# Side-chain edits in a minibinder against an archaeal ribosomal-protein-alanine N-acetyltransferase

The target was a ribosomal-protein-alanine N-acetyltransferase from Euryarchaeota, represented by this sequence: MDIREIKPEDIKRVFEIEFSSFNAPYDPLILNYLYEVHRKTFLVAYENDVIGYIIGIIDRLEGHIISLAVDEDFRRKKVGTLLVKRLLEIFKEKGVNKVKLEVRKRNTKAQKLYKKLGFFEAKELPMYYENGEDGILMMKYLEGKV

The starting design was a 72-residue minibinder: MTEEERRRAREILRALMKEVEENGIKTLEEYMYVYRQVKLLKILLRGDEEAEDALRMLDEWLEEFRRKEEEQ

Here is the predicted structure of the unmutated complex.
Amino acid sequence: MDIREIKPEDIKRVFEIEFSSFNAPYDPLILNYLYEVHRKTFLVAYENDVIGYIIGIIDRLEGHIISLAVDEDFRRKKVGTLLVKRLLEIFKEKGVNKVKLEVRKRNTKAQKLYKKLGFFEAKELPMYYENGEDGILMMKYLEGKV
Amino acid sequence: MTEEERRRAREILRALMKEVEENGIKTLEEYMYVYRQVKLLKILLRGDEEAEDALRMLDEWLEEFRRKEEEQ
């Protein structure tokens, strides 16, 4: 399995995973914008085909993980963990000193993954998600913070 | 982000605003879709003064739909 920057040929498969993974997927115009503008922090997991992806953005030395999706047939292979680890390495290389993300309060599996990777729960986000579900803001400081 | 990158994100925001303005939010599915796009656009355009009015209008339309759902 290879974790790498997204390529043009990956885009269709990324859209397929996004639309199959989320009830309210991101619009193709926004996904294409993220590919074009934030390509360096738009990573895919590849094994014979794209099986997962992660999207981050960097703004003023702050990293934000905005999407993580893994094809359901491959969720037992720690694909999500590897994607997050690689993105955190890239954030560090680019001088990011703080990383944040939002996760559904009921998604305890994702929360455990992020905690194992050094994220902490910063605060609850009431009714953050499209279905009224609460979110949790999670944060991690990277080496060189302060 | 460069000004050109912000301008492109604002174009996507304005396209969403126009779609909602013209067609409204009529179903829960439409609400959830628009809500999700607005959340991301707020992240992409954090601190962008030119985006504030469009984001506010979208928030108001989303809140109007939610309020109507509560009345049912």
């Amino acid at each position: 399995m290879d974790i790498r920057e997204i390529k043009p040929e990956d885009i269709k498969r990324v859209f397929e995973i996004e639309f199959s993974s989320f009830n309210a997927p991101y619009d193709p115009l926004i996904l294409n914008y993220l590919y074009e503008v934030h390509r360096k922090t738009f990573l895919v997991a590849y094994e014979n085909d794209v099986i997962g992806y992660i999207i981050g953005i960097i703004d003023r030395l702050e990293g934000h993980i905005i999407s993580l999706a893994v094809d359901e047939d491959f969720r037992r292979k720690k694909v999500g963990t590897l994607l997050v680890k690689r993105l955190l390495e890239i954030f560090k290389e680019k001088g990011v000193n703080k990383v944040k993300l939002e996760v559904r309060k009921r998604n305890t599996k994702a929360q455990k993954l992020y905690k194992k990777l050094g994220f902490f729960e910063a605060k609850e986000l009431p009714m953050y998600y499209e279905n009224g579900e609460d979110g949790i803001l999670m944060m991690k400081y990277l080496e060189g913070k302060v | 982000m460069t000004e050109e990158e912000r301008r492109r994100a604002r174009e996507i925001l304005r396209a969403l605003m126009k779609e909602v303005e013209e067609n409204g939010i009529k179903t829960l599915e439409e609400y959830m879709y628009v809500y999700r796009q607005v959340k991301l656009l707020k992240i992409l355009l954090r601190g962008d003064e030119e985006a504030e009015d469009a984001l506010r209008m979208l928030d108001e339309w989303l809140e109007e739909f939610r309020r109507k759902e509560e009345e049912q």

The target site combined nonpolar side chains, including Y26, I30, Y33 and I66, with accessible loop backbone at A24–D27 and M127–E130. The binder's second helix lay across these features, while its first helix met the target helix bearing I30, Y33 and V37.

All structures and binding changes were computed, and none was measured in the laboratory. A script chose each edit and applied it to the parent sequence, meaning the best design up to that point.

## 1. I12M

In the binder's first helix, I12 rested against target I30 and Y33. In the prediction, the I12M mutant looked like a step backward, and it was dropped. Methionine reached the same residues, so the contacts did not explain the loss, although a more flexible chain may cost more to hold in place.

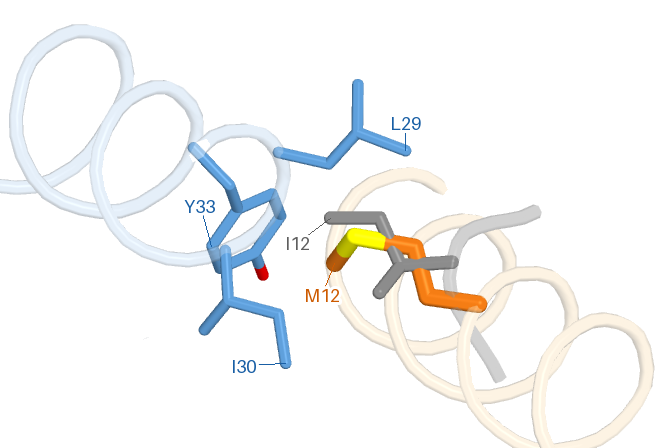
I12M beside target L29, I30 and Y33, with the old side chain in gray, the new one in orange and target residues in blue. Only one of the repeated predictions is pictured each time, with dashes for its possible hydrogen bonds; the text follows the consensus of the predictions, so the two can differ.

## 2. L41Y

Binder L41, on the second helix, touched target I30. With L41Y, predicted binding stayed about level, and the parent sequence was retained. Tyrosine still met target I30, which gained contact with binder L44 and lost it with binder I12 and Q37. The ring was apparently accommodated without net benefit.

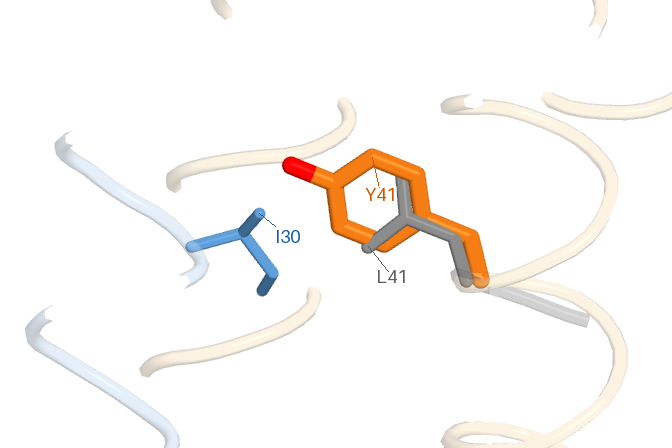
L41Y beside target I30.

## 3. Q37A

Binder Q37, also on the second helix, hydrogen-bonded to the backbone of target P25 and D27 and lay against Y26, D27 and I30. The computed verdict on Q37A was far worse binding, and the edit was discarded. Alanine made none of these hydrogen bonds and only grazed target I30. Losing both the amide and its packing probably accounted for the decline.

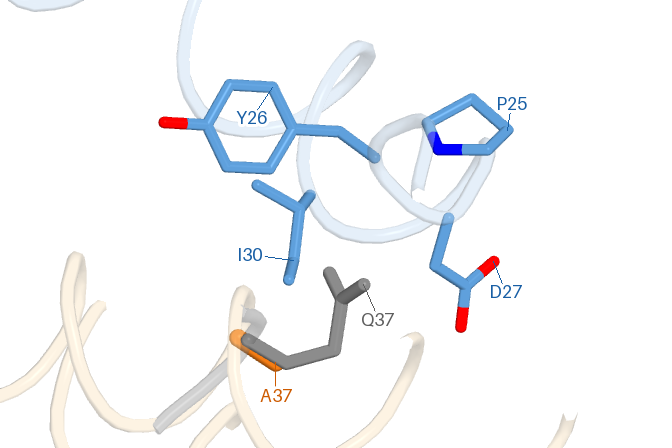
Q37A with target P25, Y26, D27 and I30.

## 4. Q37L

This edit replaced the same glutamine, bonded to the target's P25–D27 loop, with a nonpolar residue of similar size. Introduced into the binder, Q37L lowered the predicted affinity and was not kept. Leucine packed against target I30 but could not bond to the loop. The milder loss than with alanine suggested that nonpolar bulk replaced part of glutamine's contribution.

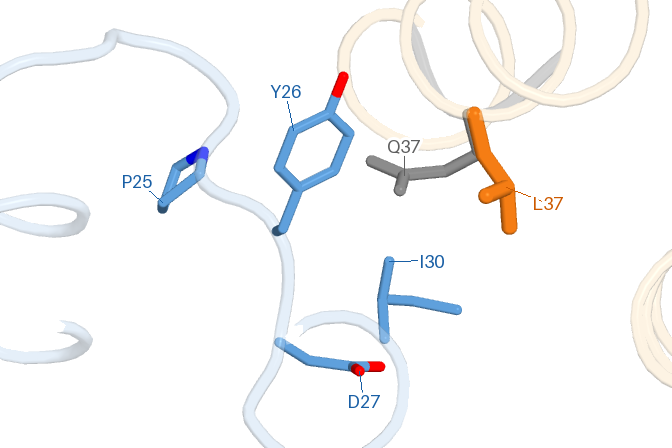
Q37L with target P25, Y26, D27 and I30.

## 5. L44W

Near the end of the second helix, binder L44 contacted target Y33 and I57. The L44W mutant was predicted to bind far less strongly than the parent sequence, which stayed in place. The mutant could not be positioned reliably on the target, so its contacts were unknown. Tryptophan may simply have been too large for the space.

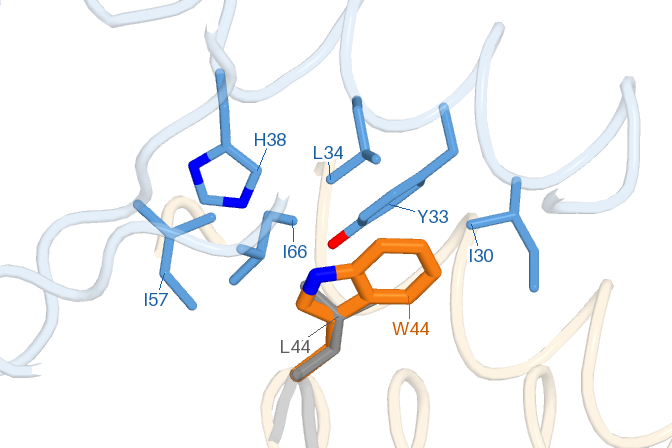
L44W, overlaid on the parent's pose, with target I30, Y33, L34, H38, I57 and I66.

## 6. M32Q

Binder M32, early in the second helix, lay against target E130. The M32Q mutant looked like an improvement in the model and became the parent sequence. Glutamine preserved that contact and added a hydrogen bond to target N23. An amide plausibly suited this polar edge of the site better than methionine's thioether.

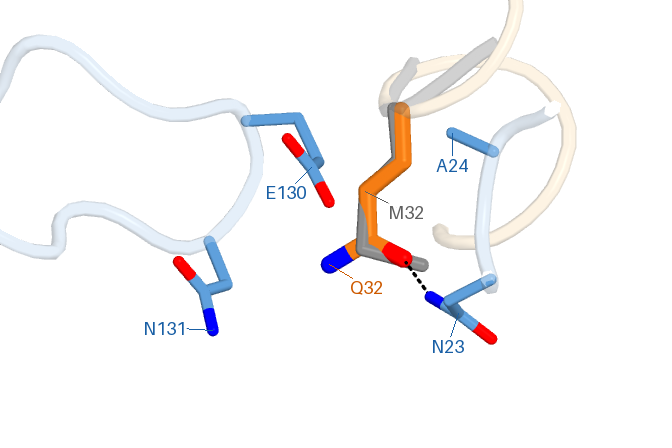
M32Q with target N23, A24, E130 and N131.

## 7. L41P

Proline was substituted for binder L41, the neighbor of target I30. With L41P, predicted binding fell sharply, and the edit was rejected. Proline made no lasting target contact, and the adjacent binder L40 exchanged target Y26 and I30 for L34. Lacking a backbone NH, proline probably distorted the helix, which tyrosine at this position need not have done.

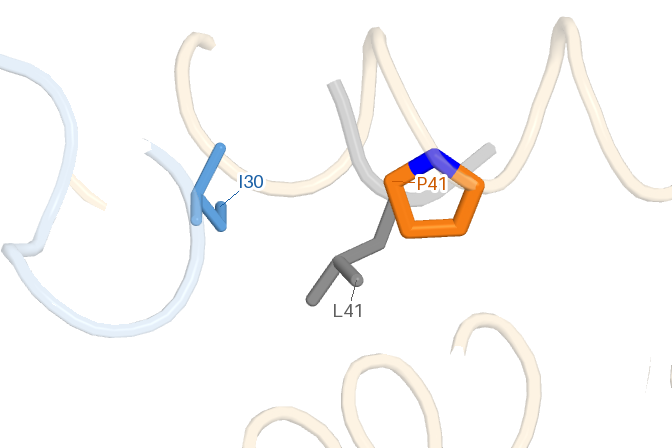
L41P beside target I30.

## 8. R66K

Binder R66, on the third helix, had no persistent contact with the target. The computed verdict on R66K was no appreciable difference, so the parent sequence stood. Lysine likewise found no partner, although binder I43 gained contact with target I66. The result was consistent with a charge-preserving edit outside the interface.

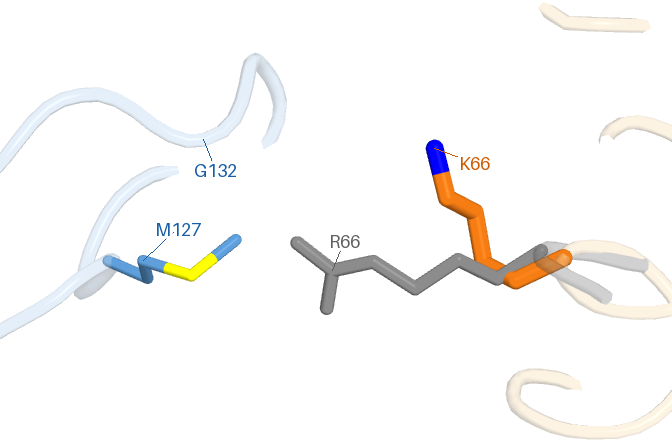
R66K with target M127 and G132.

## 9. R36K

On the second helix, binder R36 hydrogen-bonded to the backbone of target A24 and packed against A24 and Y26. Introduced into the binder, R36K roughly conserved the predicted affinity and was not adopted. Lysine reproduced these interactions, suggesting that a long, flexible chain ending in a charged donor was sufficient.

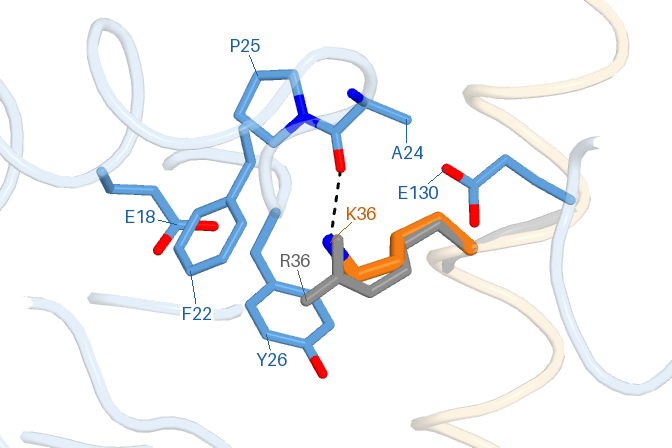
R36K with target E18, F22, A24, P25, Y26 and E130.

## 10. R36Y

The same arginine, bonded to target A24 and lying along Y26, was next changed to tyrosine. In the model, the R36Y mutant bound far less strongly than the parent sequence, and it was set aside. The ring touched target A24, Y26 and Y129, but the hydrogen bond to A24 disappeared, as did that from binder Y35 to target M127. A rigid ring probably could not present a donor where arginine and lysine did.

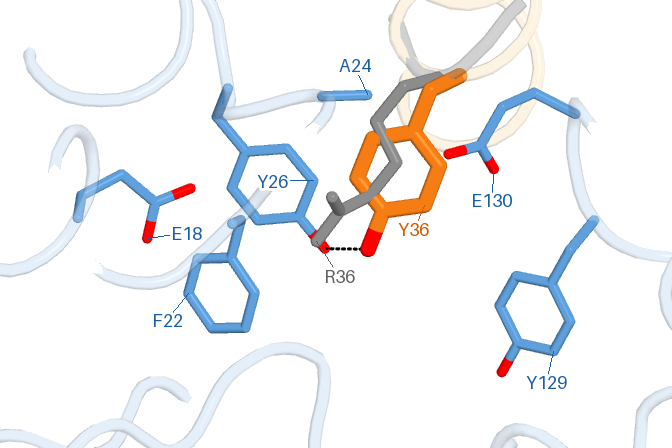
R36Y with target E18, F22, A24, Y26, Y129 and E130.

## 11. L40K

Binder L40 projected from the second helix among target Y26, I30 and I66. The L40K mutant looked like a setback in the prediction and was not carried forward. Lysine still touched target Y26 and bonded to the backbone of I66, but no longer packed against either isoleucine. The new bond presumably did not repay the cost of placing a charge in nonpolar surroundings.

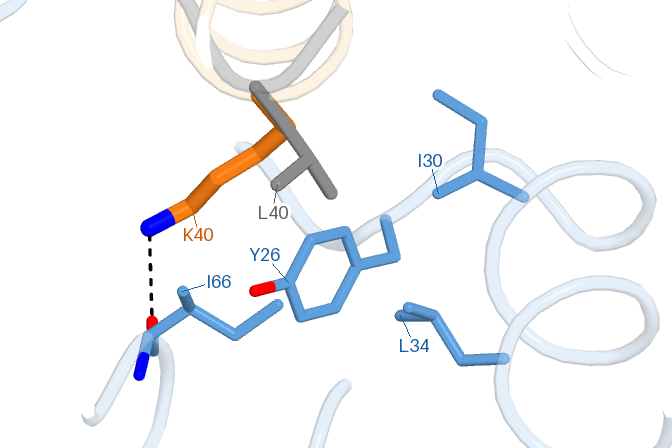
L40K with target Y26, I30, L34 and I66.

## 12. Q32L

Binder Q32 hydrogen-bonded to target N23 and contacted E130. With Q32L, predicted binding went down, so glutamine was retained. Leucine kept only the E130 contact, and binder Y35 lost its bond to target M127. New interactions, including a salt bridge from binder R36 to target E18, apparently did not compensate. Like methionine, leucine may have been too nonpolar for this edge.

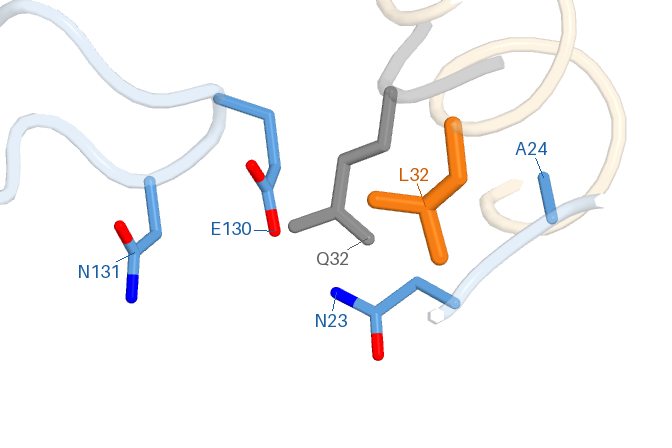
Q32L with target N23, A24, E130 and N131.

## 13. M1P

At the binder's N-terminus, M1 leaned on target H38. The computed verdict on M1P was essentially unchanged binding, and the parent sequence was kept. Proline held no stable contact, while binder I12 picked up target L29. The terminal contact therefore seemed to contribute little.

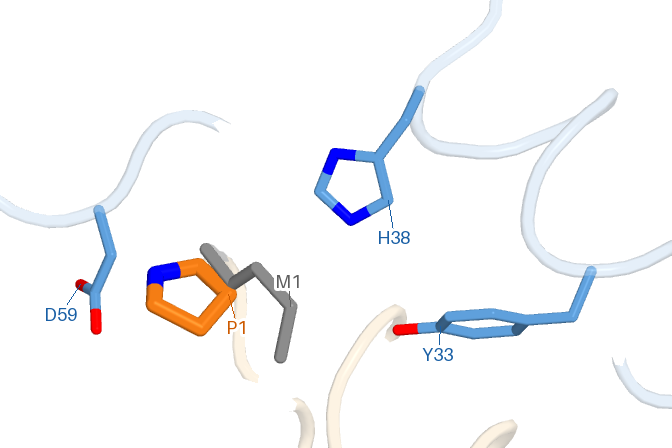
M1P with target Y33, H38 and D59.

## 14. L40I

Binder L40, seated against target Y26, I30 and I66, was exchanged for its β-branched isomer. Introduced into the binder, L40I improved the predicted affinity and joined M32Q in the parent sequence. Isoleucine had the same partners, while binder I12 gained target L29 and binder L44 lost target I57. These contacts did not explain the gain, though the altered branching may have fitted the nonpolar surface more closely.

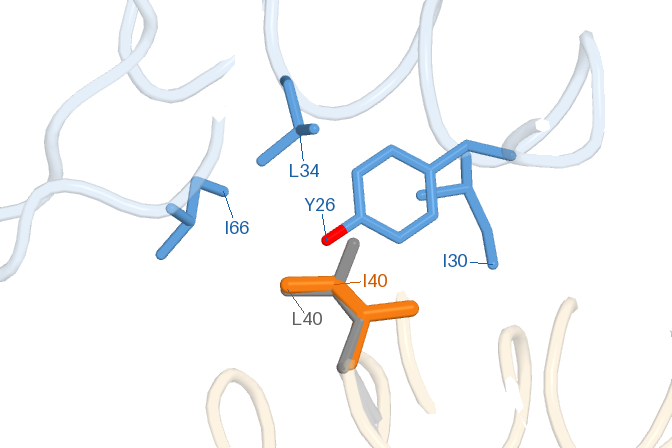
L40I with target Y26, I30, L34 and I66.

## 15. E4A

Binder E4, on the first helix, had no regular partner on the target. The E4A mutant was predicted to bind about as strongly as the parent sequence and was not adopted. Alanine changed no contacts, so the glutamate's charge probably mattered little to the interface.

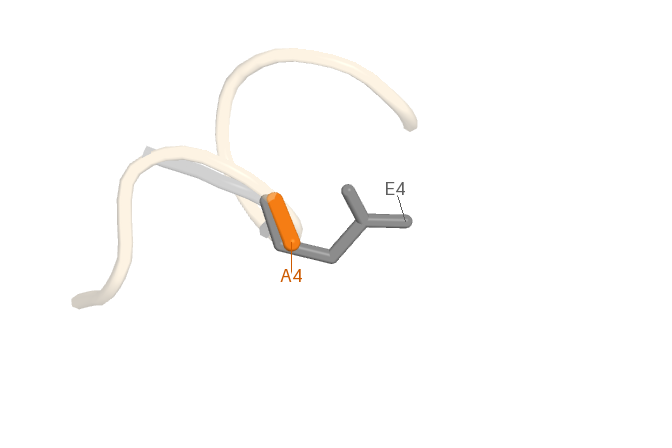
E4A, with no target residue near enough to be drawn.

## 16. Q37R

Arginine replaced binder Q37, which bonded to the backbone of target P25 and D27 and touched Y26 and I30. In the prediction, the Q37R mutant looked like a large step backward, and it was discarded. Arginine formed a salt bridge with target D27 and touched L29, but the backbone bonds were gone. Binder Y33 also lost its bond to target D27, and binder R36 its packing on target Y26. As with alanine and leucine, the missing amide was the likely cause, perhaps compounded by arginine's length.

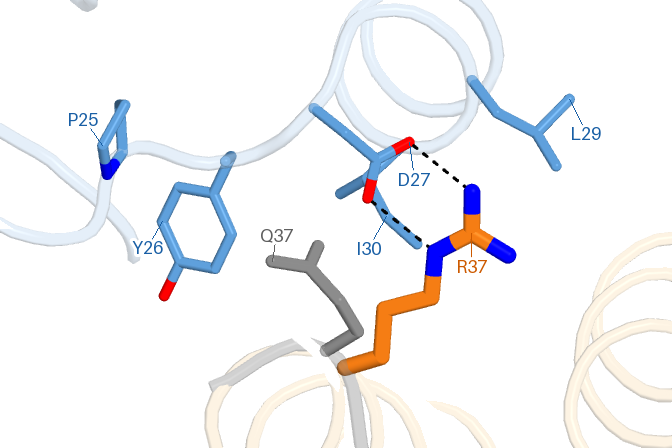
Q37R with target P25, Y26, D27, L29 and I30.

## The resulting design and the target's preferences

The best design carried M32Q and L40I and was predicted to bind better than the starting design: MTEEERRRAREILRALMKEVEENGIKTLEEYQYVYRQVKILKILLRGDEEAEDALRMLDEWLEEFRRKEEEQ

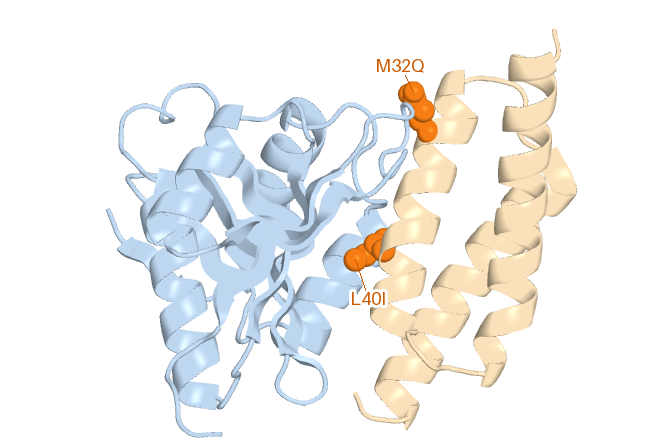
The whole final complex, with the target in pale blue, the binder in pale orange and the side chains that differ from the start as orange spheres.

The final interface was modelled with confidence. Binder Q32 still touched target E130, but its hydrogen bond to N23 was absent, leaving that explanation for its benefit tentative. Several unedited binder residues also made polar interactions, of untested importance: R8 with target E36, Y33 with target D27, Y35 with the backbone of target M127 and Y128, and R46 with target D59 and E62.

The predictions favored a second helix that bonded to the target's A24–D27 backbone while covering the adjacent nonpolar surface. On the binder, this meant glutamine at 37, arginine or lysine at 36, glutamine over nonpolar residues at 32, and isoleucine over leucine at 40. Isoleucine was preferred to methionine at 12, leucine or tyrosine served at 41, and the edits at 1, 4 and 66 made little difference. The predictions argued against replacing Q37, even to gain a salt bridge, and against tyrosine at 36, lysine at 40, proline at 41 and tryptophan at 44.